User: A phenylalanine on a helix stands out at the site I am studying. The target is a stress-response A/B barrel domain-containing protein from Aspergillaceae, and the binder is a nanobody.

Target sequence: MTIIHIVMFKFRPEVTEDHRDSIIQDLKAMKAMDCVKGHRLVVGGPSINTPPERSKGFQVTLLSFHENIAELQKYRDSDEHQSITRTRIFPHTEDLLRFDFEVAPEDEYMWSFHDQVVGK

Starting nanobody: QVQLVESGGGLVQAGGSLRLSCTASGRTSSIDFMAWFRQAPGKEREFLATVEWSGGRAYYMDSVKGRFTISRDKGKNTVYLQMDSLKPEDTAVYYCTAIRISYGFKQYWGQGTQVTVSS

This is the structural model for those sequences.
Amino acid sequence: MTIIHIVMFKFRPEVTEDHRDSIIQDLKAMKAMDCVKGHRLVVGGPSINTPPERSKGFQVTLLSFHENIAELQKYRDSDEHQSITRTRIFPHTEDLLRFDFEVAPEDEYMWSFHDQVVGK
Amino acid sequence: QVQLVESGGGLVQAGGSLRLSCTASGRTSSIDFMAWFRQAPGKEREFLATVEWSGGRAYYMDSVKGRFTISRDKGKNTVYLQMDSLKPEDTAVYYCTAIRISYGFKQYWGQGTQVTVSS
Repeated sequence: MTIIHIVMFKFRPEVTEDHRDSIIQDLKAMKAMDCVKGHRLVVGGPSINTPPERSKGFQVTLLSFHENIAELQKYRDSDEHQSITRTRIFPHTEDLLRFDFEVAPEDEYMWSFHDQVVGK
Repeated sequence: QVQLVESGGGLVQAGGSLRLSCTASGRTSSIDFMAWFRQAPGKEREFLATVEWSGGRAYYMDSVKGRFTISRDKGKNTVYLQMDSLKPEDTAVYYCTAIRISYGFKQYWGQGTQVTVSS
């Protein structure tokens, strides 16, 4: 079953907007990895919530698709992911929220928007 | 609940070397990474390198890769930064940090040690 991987980042107060933008570019580059299903990985922020306090101080979100749990694990264990997390994320982070889940079969169409949707 | 004390800073000529040490005390069993930052006058604090506490694998920013080496000695609760081929632009206050992840994010900071590289 397809896995949706979600990480929200709360960076430390001293992290500037330019610094966050640089981190976002590093995160986006990970979509090139084969363990990212369909190379579908997005990074977004800041939150467009009004009032902004509804986001609880989280500023950036990564969402990615993986073919199964084994492919998600390959992503997490990759040298690319480990280098970015150890040098760009963890030293600058106040908090992280991770929320990964399996896509139900009836919802698999959600990630294949530009492919032919099977009429089931 | 983790205290960090840096040492080894000083004045050195360009091209020279220094070794910084940082000793951790308190609840050190919760540390996942040890790291070095620096801050030059009028500049933002810059991350340099980190080392996994348990496994010892090191990670470097490109600006110091090849010149700086981070390492740790678990028996002494100490992290080191070996700095070679020093340049005047390496002049800064160097800070040791300890990073806990597994039981909630926390980052502990030392007081800093001055490194001055003369031309």

Numbering each chain sequentially, without an antibody scheme, how do they meet?

Model: All structures and effects here come from computed models of the complex, with nothing measured in a lab. That phenylalanine is the target's F90, which the nanobody contacts through F33 in CDR1 and I101 and F105 in CDR3. CDR2 faces the target's helical stretch from D79 to T87, while framework residues F37 and F47 lie against P91 in the following loop. Each mutant is compared with the baseline, the best design so far.

User: What happens with F33I and Y103G?

Model: This mutant is predicted to impair binding. The nanobody's F33 rests against the target's R86 and F90, whereas the smaller, branched isoleucine keeps only R86. Position 103 in CDR3 has no lasting contact either way, though glycine could loosen the loop. Either substitution might be responsible.

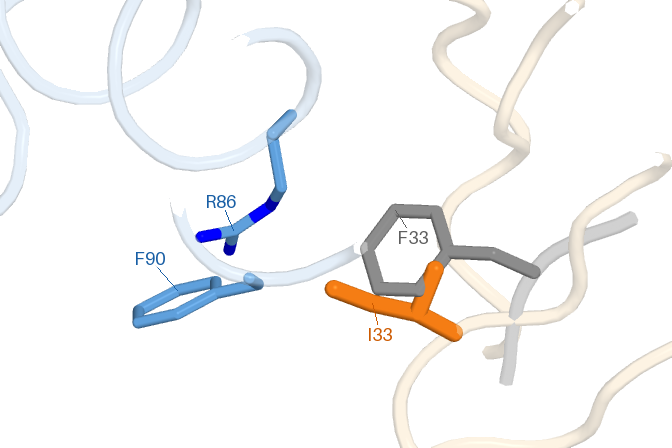
F33I beside the target's R86 and F90, with the old side chain gray, the new one orange and target residues blue. In every panel, a dashed line is a polar contact in that particular model; the text counts only contacts that most of the models share.

User: How about S54D, Y59R and I99L?

Model: They are predicted to be deleterious, and the model cannot place the nanobody reliably. In the baseline, Y59 in CDR2 lies against the target's S83 and R86, I99 in CDR3 only grazes F90 and P91, and S54 makes no consistent contact. An arginine at 59 may be repelled by R86, but its effect is not isolated.

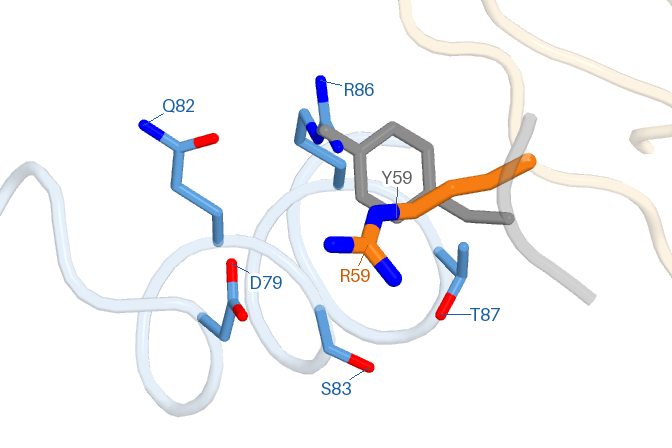
Y59R with the target's D79, Q82, S83, R86 and T87.

User: What do E52D and I101V do?

Model: The pair is predicted to be neutral, so the baseline stays. Each side chain loses one carbon and keeps its role: aspartate in CDR2 still forms the salt bridge with the target's R86, and valine still touches F90.

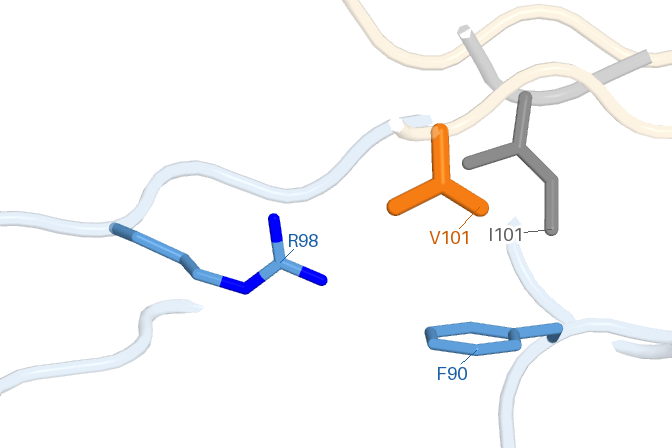
I101V near the target's F90 and R98.

User: And E52D with Y59R and Q107W?

Model: That combination is predicted to impair binding severely, leaving no dependable arrangement of the two proteins. Since E52D has already been tolerated, suspicion falls on the other substitutions. Y59R again brings positive charge near the target's R86, and Q107W puts a bulky ring in CDR3 where glutamine only brushes R12 and P91.

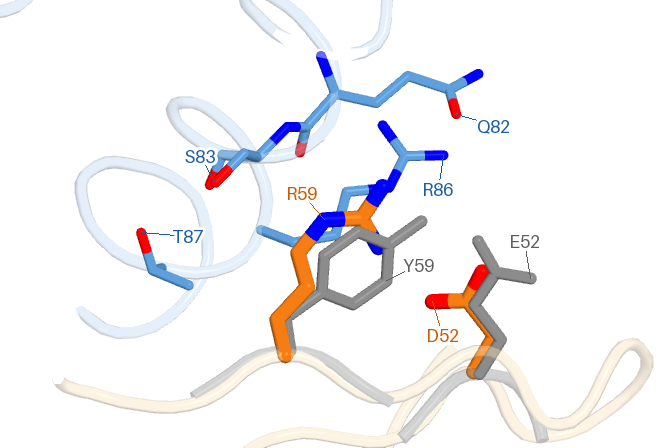
Y59R and E52D overlaid on the baseline pose, with the target's Q82, S83, R86 and T87.

User: What about F33L and G104P?

Model: This mutant is predicted to be strongly beneficial and becomes the baseline. Leucine keeps the phenylalanine's contacts with the target's R86 and F90. Position 104 has no regular target contact before or after, but proline restricts the backbone and may steady CDR3. Elsewhere, the nanobody's Y59 now reaches T87, and its I101 gains a backbone hydrogen bond to R98. Neither substitution can take the credit alone.

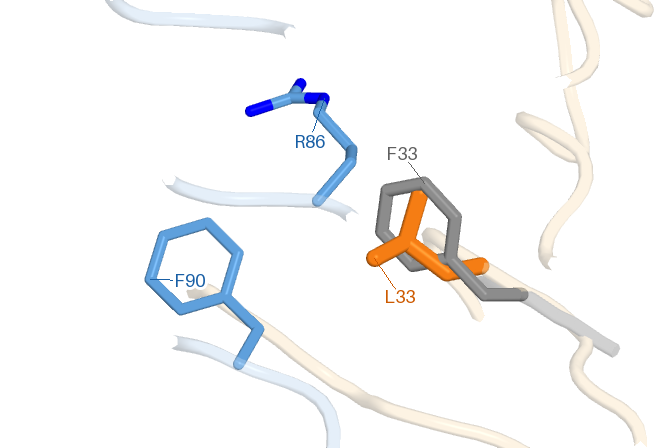
F33L beside the target's R86 and F90.

User: From there, what do L33N, Y59H and I101L give?

Model: They are predicted to be highly deleterious, and the binding geometry becomes uncertain. Asparagine puts a polar amide where leucine meets the target's F90, histidine offers a smaller ring to S83, R86 and T87, and leucine at 101 reshapes another contact with F90. Any of these could contribute.

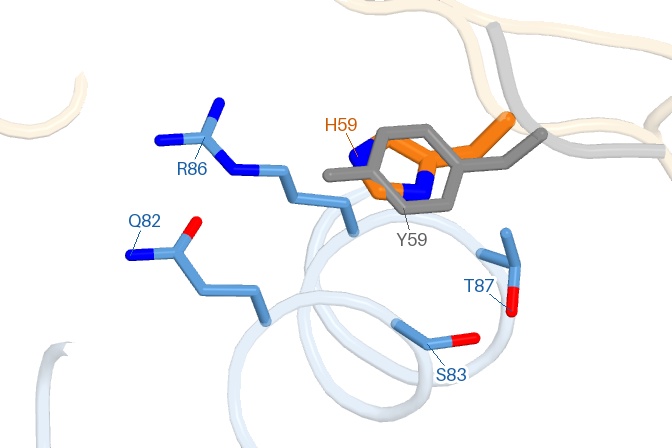
Y59H with the target's Q82, S83, R86 and T87.

User: What about F105L with Q107D?

Model: These are predicted to impair binding sharply, with no trustworthy model of the complex. The baseline's F105 spreads across the target's F90, T93, E94, D95 and L96, a surface leucine probably covers less well. Q107 now hydrogen-bonds to the backbone of P91, and aspartate is shorter and lacks glutamine's side-chain donor.

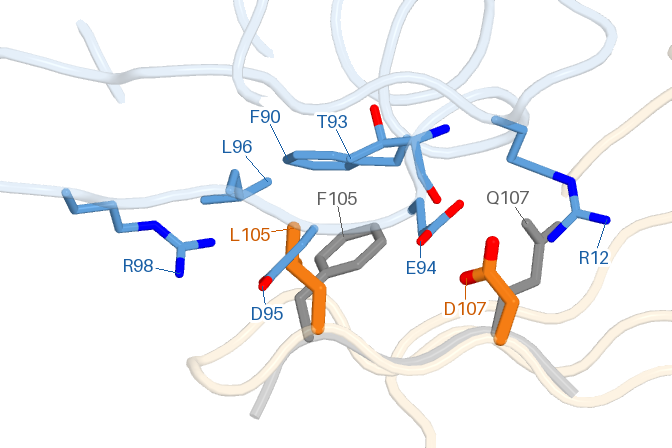
F105L and Q107D overlaid on the baseline pose, with the target's R12, F90, T93 to L96 and R98.

User: How do E52D, R57K and R100S fare?

Model: Together they are predicted to be neutral and are not carried forward. Aspartate still pairs with the target's R86, and lysine in CDR2 takes over arginine's salt bridge to D79, suggesting that charge matters more than exact shape here. Position 100 in CDR3 makes no persistent contact as arginine or serine.

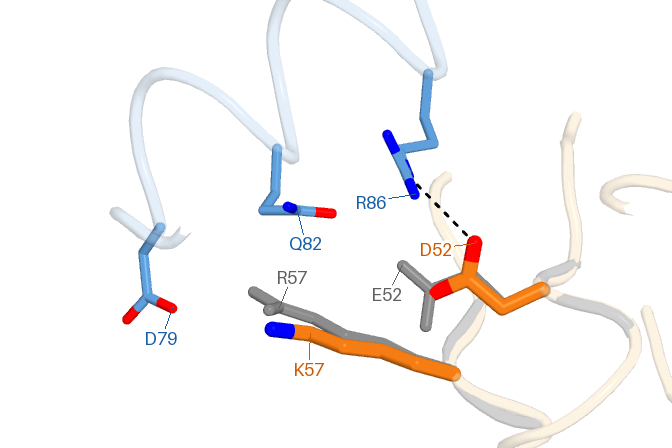
R57K and E52D with the target's D79, Q82 and R86.

User: And T50D, Y59R and I101V?

Model: This mutant is predicted to be very deleterious, and its placement is unreliable. The baseline's T50 in CDR2 sits against the target's R86. Aspartate might seem a good partner for that arginine, but it could crowd the nanobody's own acidic E52, and Y59R again removes the ring from the helix. I101V, tolerated earlier, is the least likely cause.

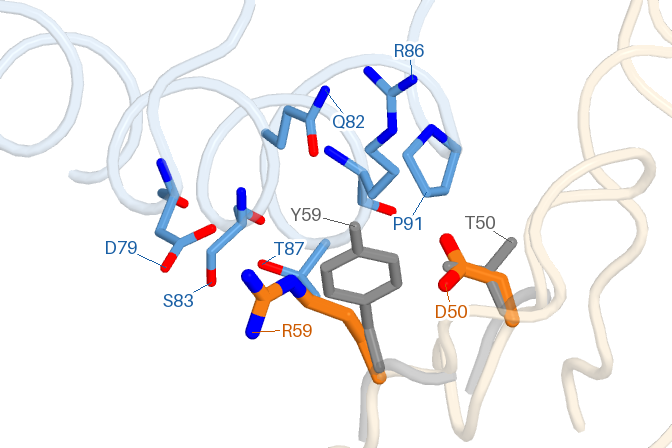
Y59R and T50D overlaid on the baseline pose, with the target's D79, Q82, S83, R86, T87 and P91.

User: What follows from I101N and S102A?

Model: The pair is predicted to impair binding. Asparagine keeps the contact with the target's F90 and the backbone hydrogen bond to R98, and adds another hydrogen bond to R98. The nanobody's I99 also settles against F90, while alanine loses only serine's glancing touch on R98. These contacts do not explain the decline, though a polar amide may be costly beside an aromatic ring.

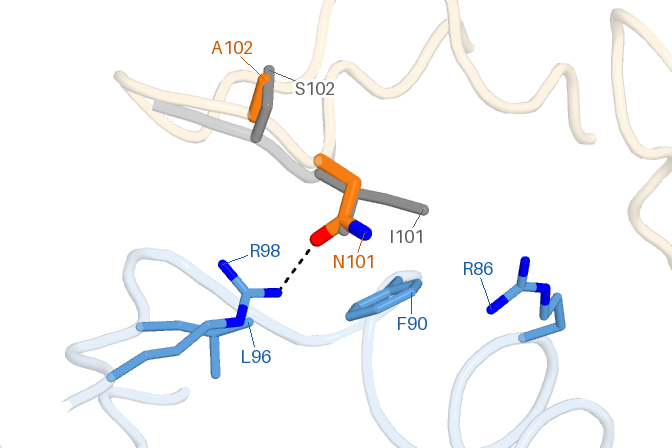
I101N and S102A with the target's R86, F90, L96 and R98.

User: What about L33Y, S102R and F105P?

Model: They are predicted to impair binding heavily, and no clear docking emerges. Proline removes the ring that spans the target's F90 and T93 to L96. Arginine at 102 brings a like charge near R98, and tyrosine adds bulk and a hydroxyl where leucine meets R86 and F90. Their effects cannot be separated.

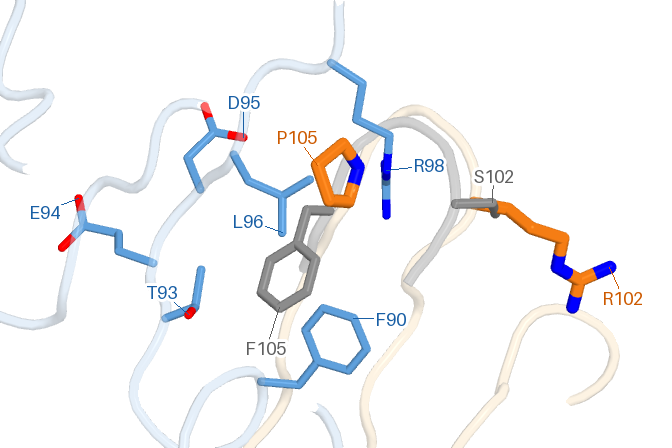
F105P and S102R overlaid on the baseline pose, with the target's F90, T93 to L96 and R98.

User: And Y59F, F105I and Q107A?

Model: This set is predicted to be strongly deleterious, with the nanobody's position left in doubt. Position 59 loses just a hydroxyl, but 105 trades its broad ring for a branched side chain, and alanine at 107 cannot make glutamine's hydrogen bond to the target's P91 backbone.

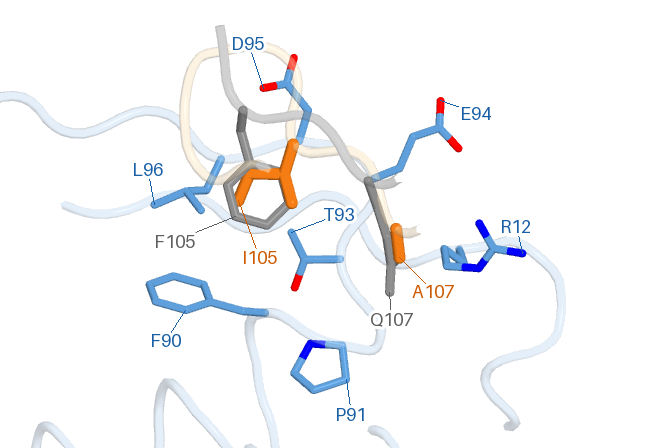
F105I and Q107A with the target's R12, F90, P91 and T93 to L96.

User: What do L33G, S102Q and F105A do?

Model: They are predicted to impair binding greatly, and the modelled complex is again unreliable. Glycine and alanine strip away hydrophobic side chains that both touch the target's F90, plausibly leaving it poorly covered. Glutamine lengthens a side chain that only skims R98.

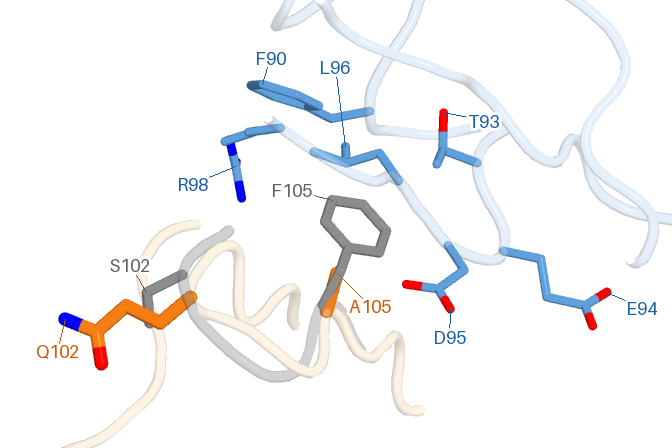
F105A and S102Q overlaid on the baseline pose, with the target's F90, T93 to L96 and R98.

User: How about Y59F with F105Y?

Model: This mutant is predicted to be deleterious. Both rings keep their partners, the new tyrosine hydrogen-bonds to the backbone of the target's F90, and the nanobody's F47 picks up contact with H92, so the contacts give no clear reason. Because the pose survives here, Y59F alone probably does not explain its loss in the mutant with F105I and Q107A.

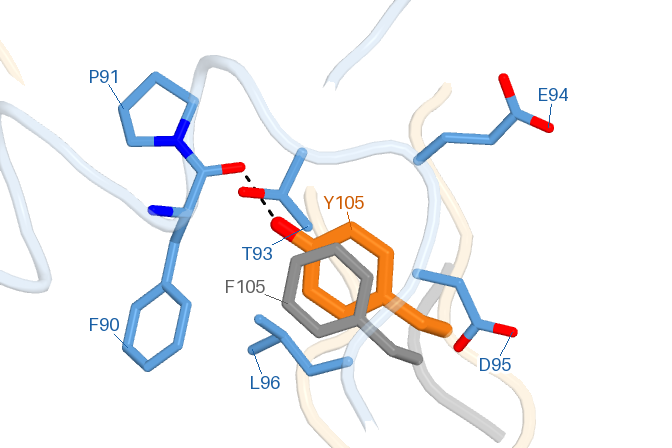
F105Y with the target's F90, P91 and T93 to L96.

User: What about L33I, R57L and Y59K?

Model: They are predicted to be severely deleterious, with no convincing placement on the target. Leucine at 57 cannot form the salt bridge to the target's D79, and lysine at 59 replaces the ring with a positive charge near R86. Those seem likelier causes than the modest reshaping at 33.

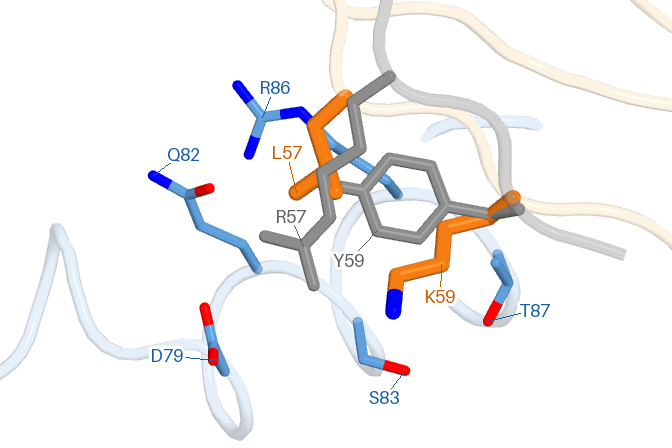
Y59K and R57L with the target's D79, Q82, S83, R86 and T87.

User: And L33I, E52D and I101V?

Model: This mutant is predicted to improve binding and becomes the baseline. Isoleucine gives up the target's R86 but holds F90, aspartate keeps the R86 salt bridge, and valine retains both F90 and the backbone hydrogen bond to R98. The nanobody's I99 now rests on F90, F47 touches H92, and T50 hydrogen-bonds to the backbone of R86. The compact side chains may allow a closer fit. Isoleucine at 33 also appears in poorer mutants, so its value may depend on the rest of the design.

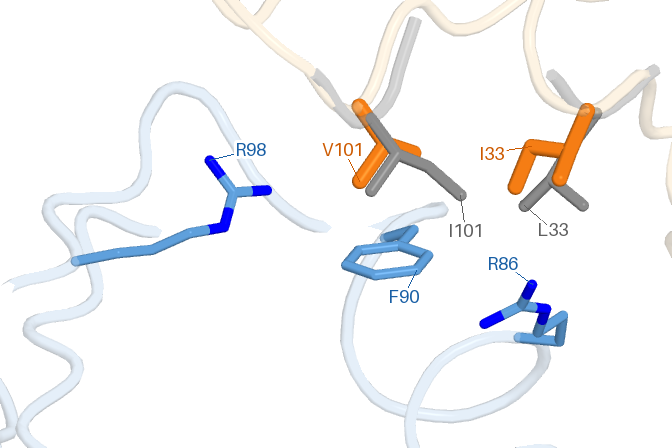
I101V and L33I with the target's R86, F90 and R98.

User: Which design is best overall?

Model: That one, which carries F33I, E52D, I101V and G104P relative to the start. It is predicted to bind far better, with a confidently modelled interface.

Final nanobody: QVQLVESGGGLVQAGGSLRLSCTASGRTSSIDIMAWFRQAPGKEREFLATVDWSGGRAYYMDSVKGRFTISRDKGKNTVYLQMDSLKPEDTAVYYCTAIRVSYPFKQYWGQGTQVTVSS

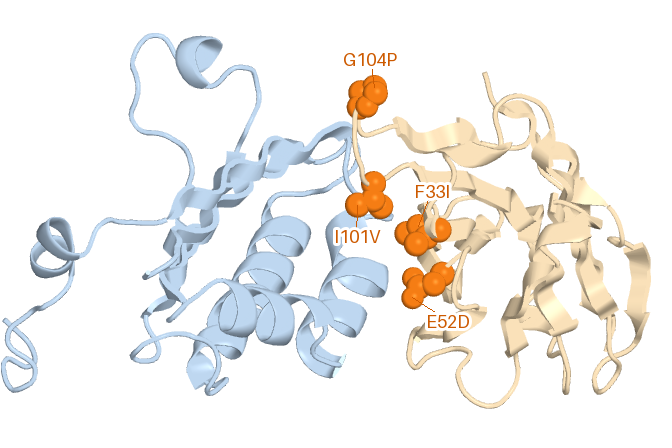
The final complex, with the target pale blue, the nanobody pale orange and side chains that differ from the start as orange spheres.

User: So what does this target want from a binder?

Model: The predictions favor hydrophobic cover for the target's F90, from compact aliphatic residues at binder positions 33, 99 and 101 and a phenylalanine at 105 that extends over T93 to L96. Proline at 104 accompanies the largest gain and may support that loop.

Along the helix, they favor an acid at 52 for R86, a base at 57 for D79, and tyrosine at 59 lying across Q82, S83, R86 and T87. The best design also keeps T50 and Q107 for hydrogen bonds to the target's backbone, and F37 and F47 against P91 and H92.

The changes to avoid are inferred from combined substitutions: positive charge at 59, loss of the ring at 105, and polar residues at 33 or 101. An extra hydrogen bond is not enough by itself, as the mutants containing I101N and F105Y each add one and are still predicted to impair binding.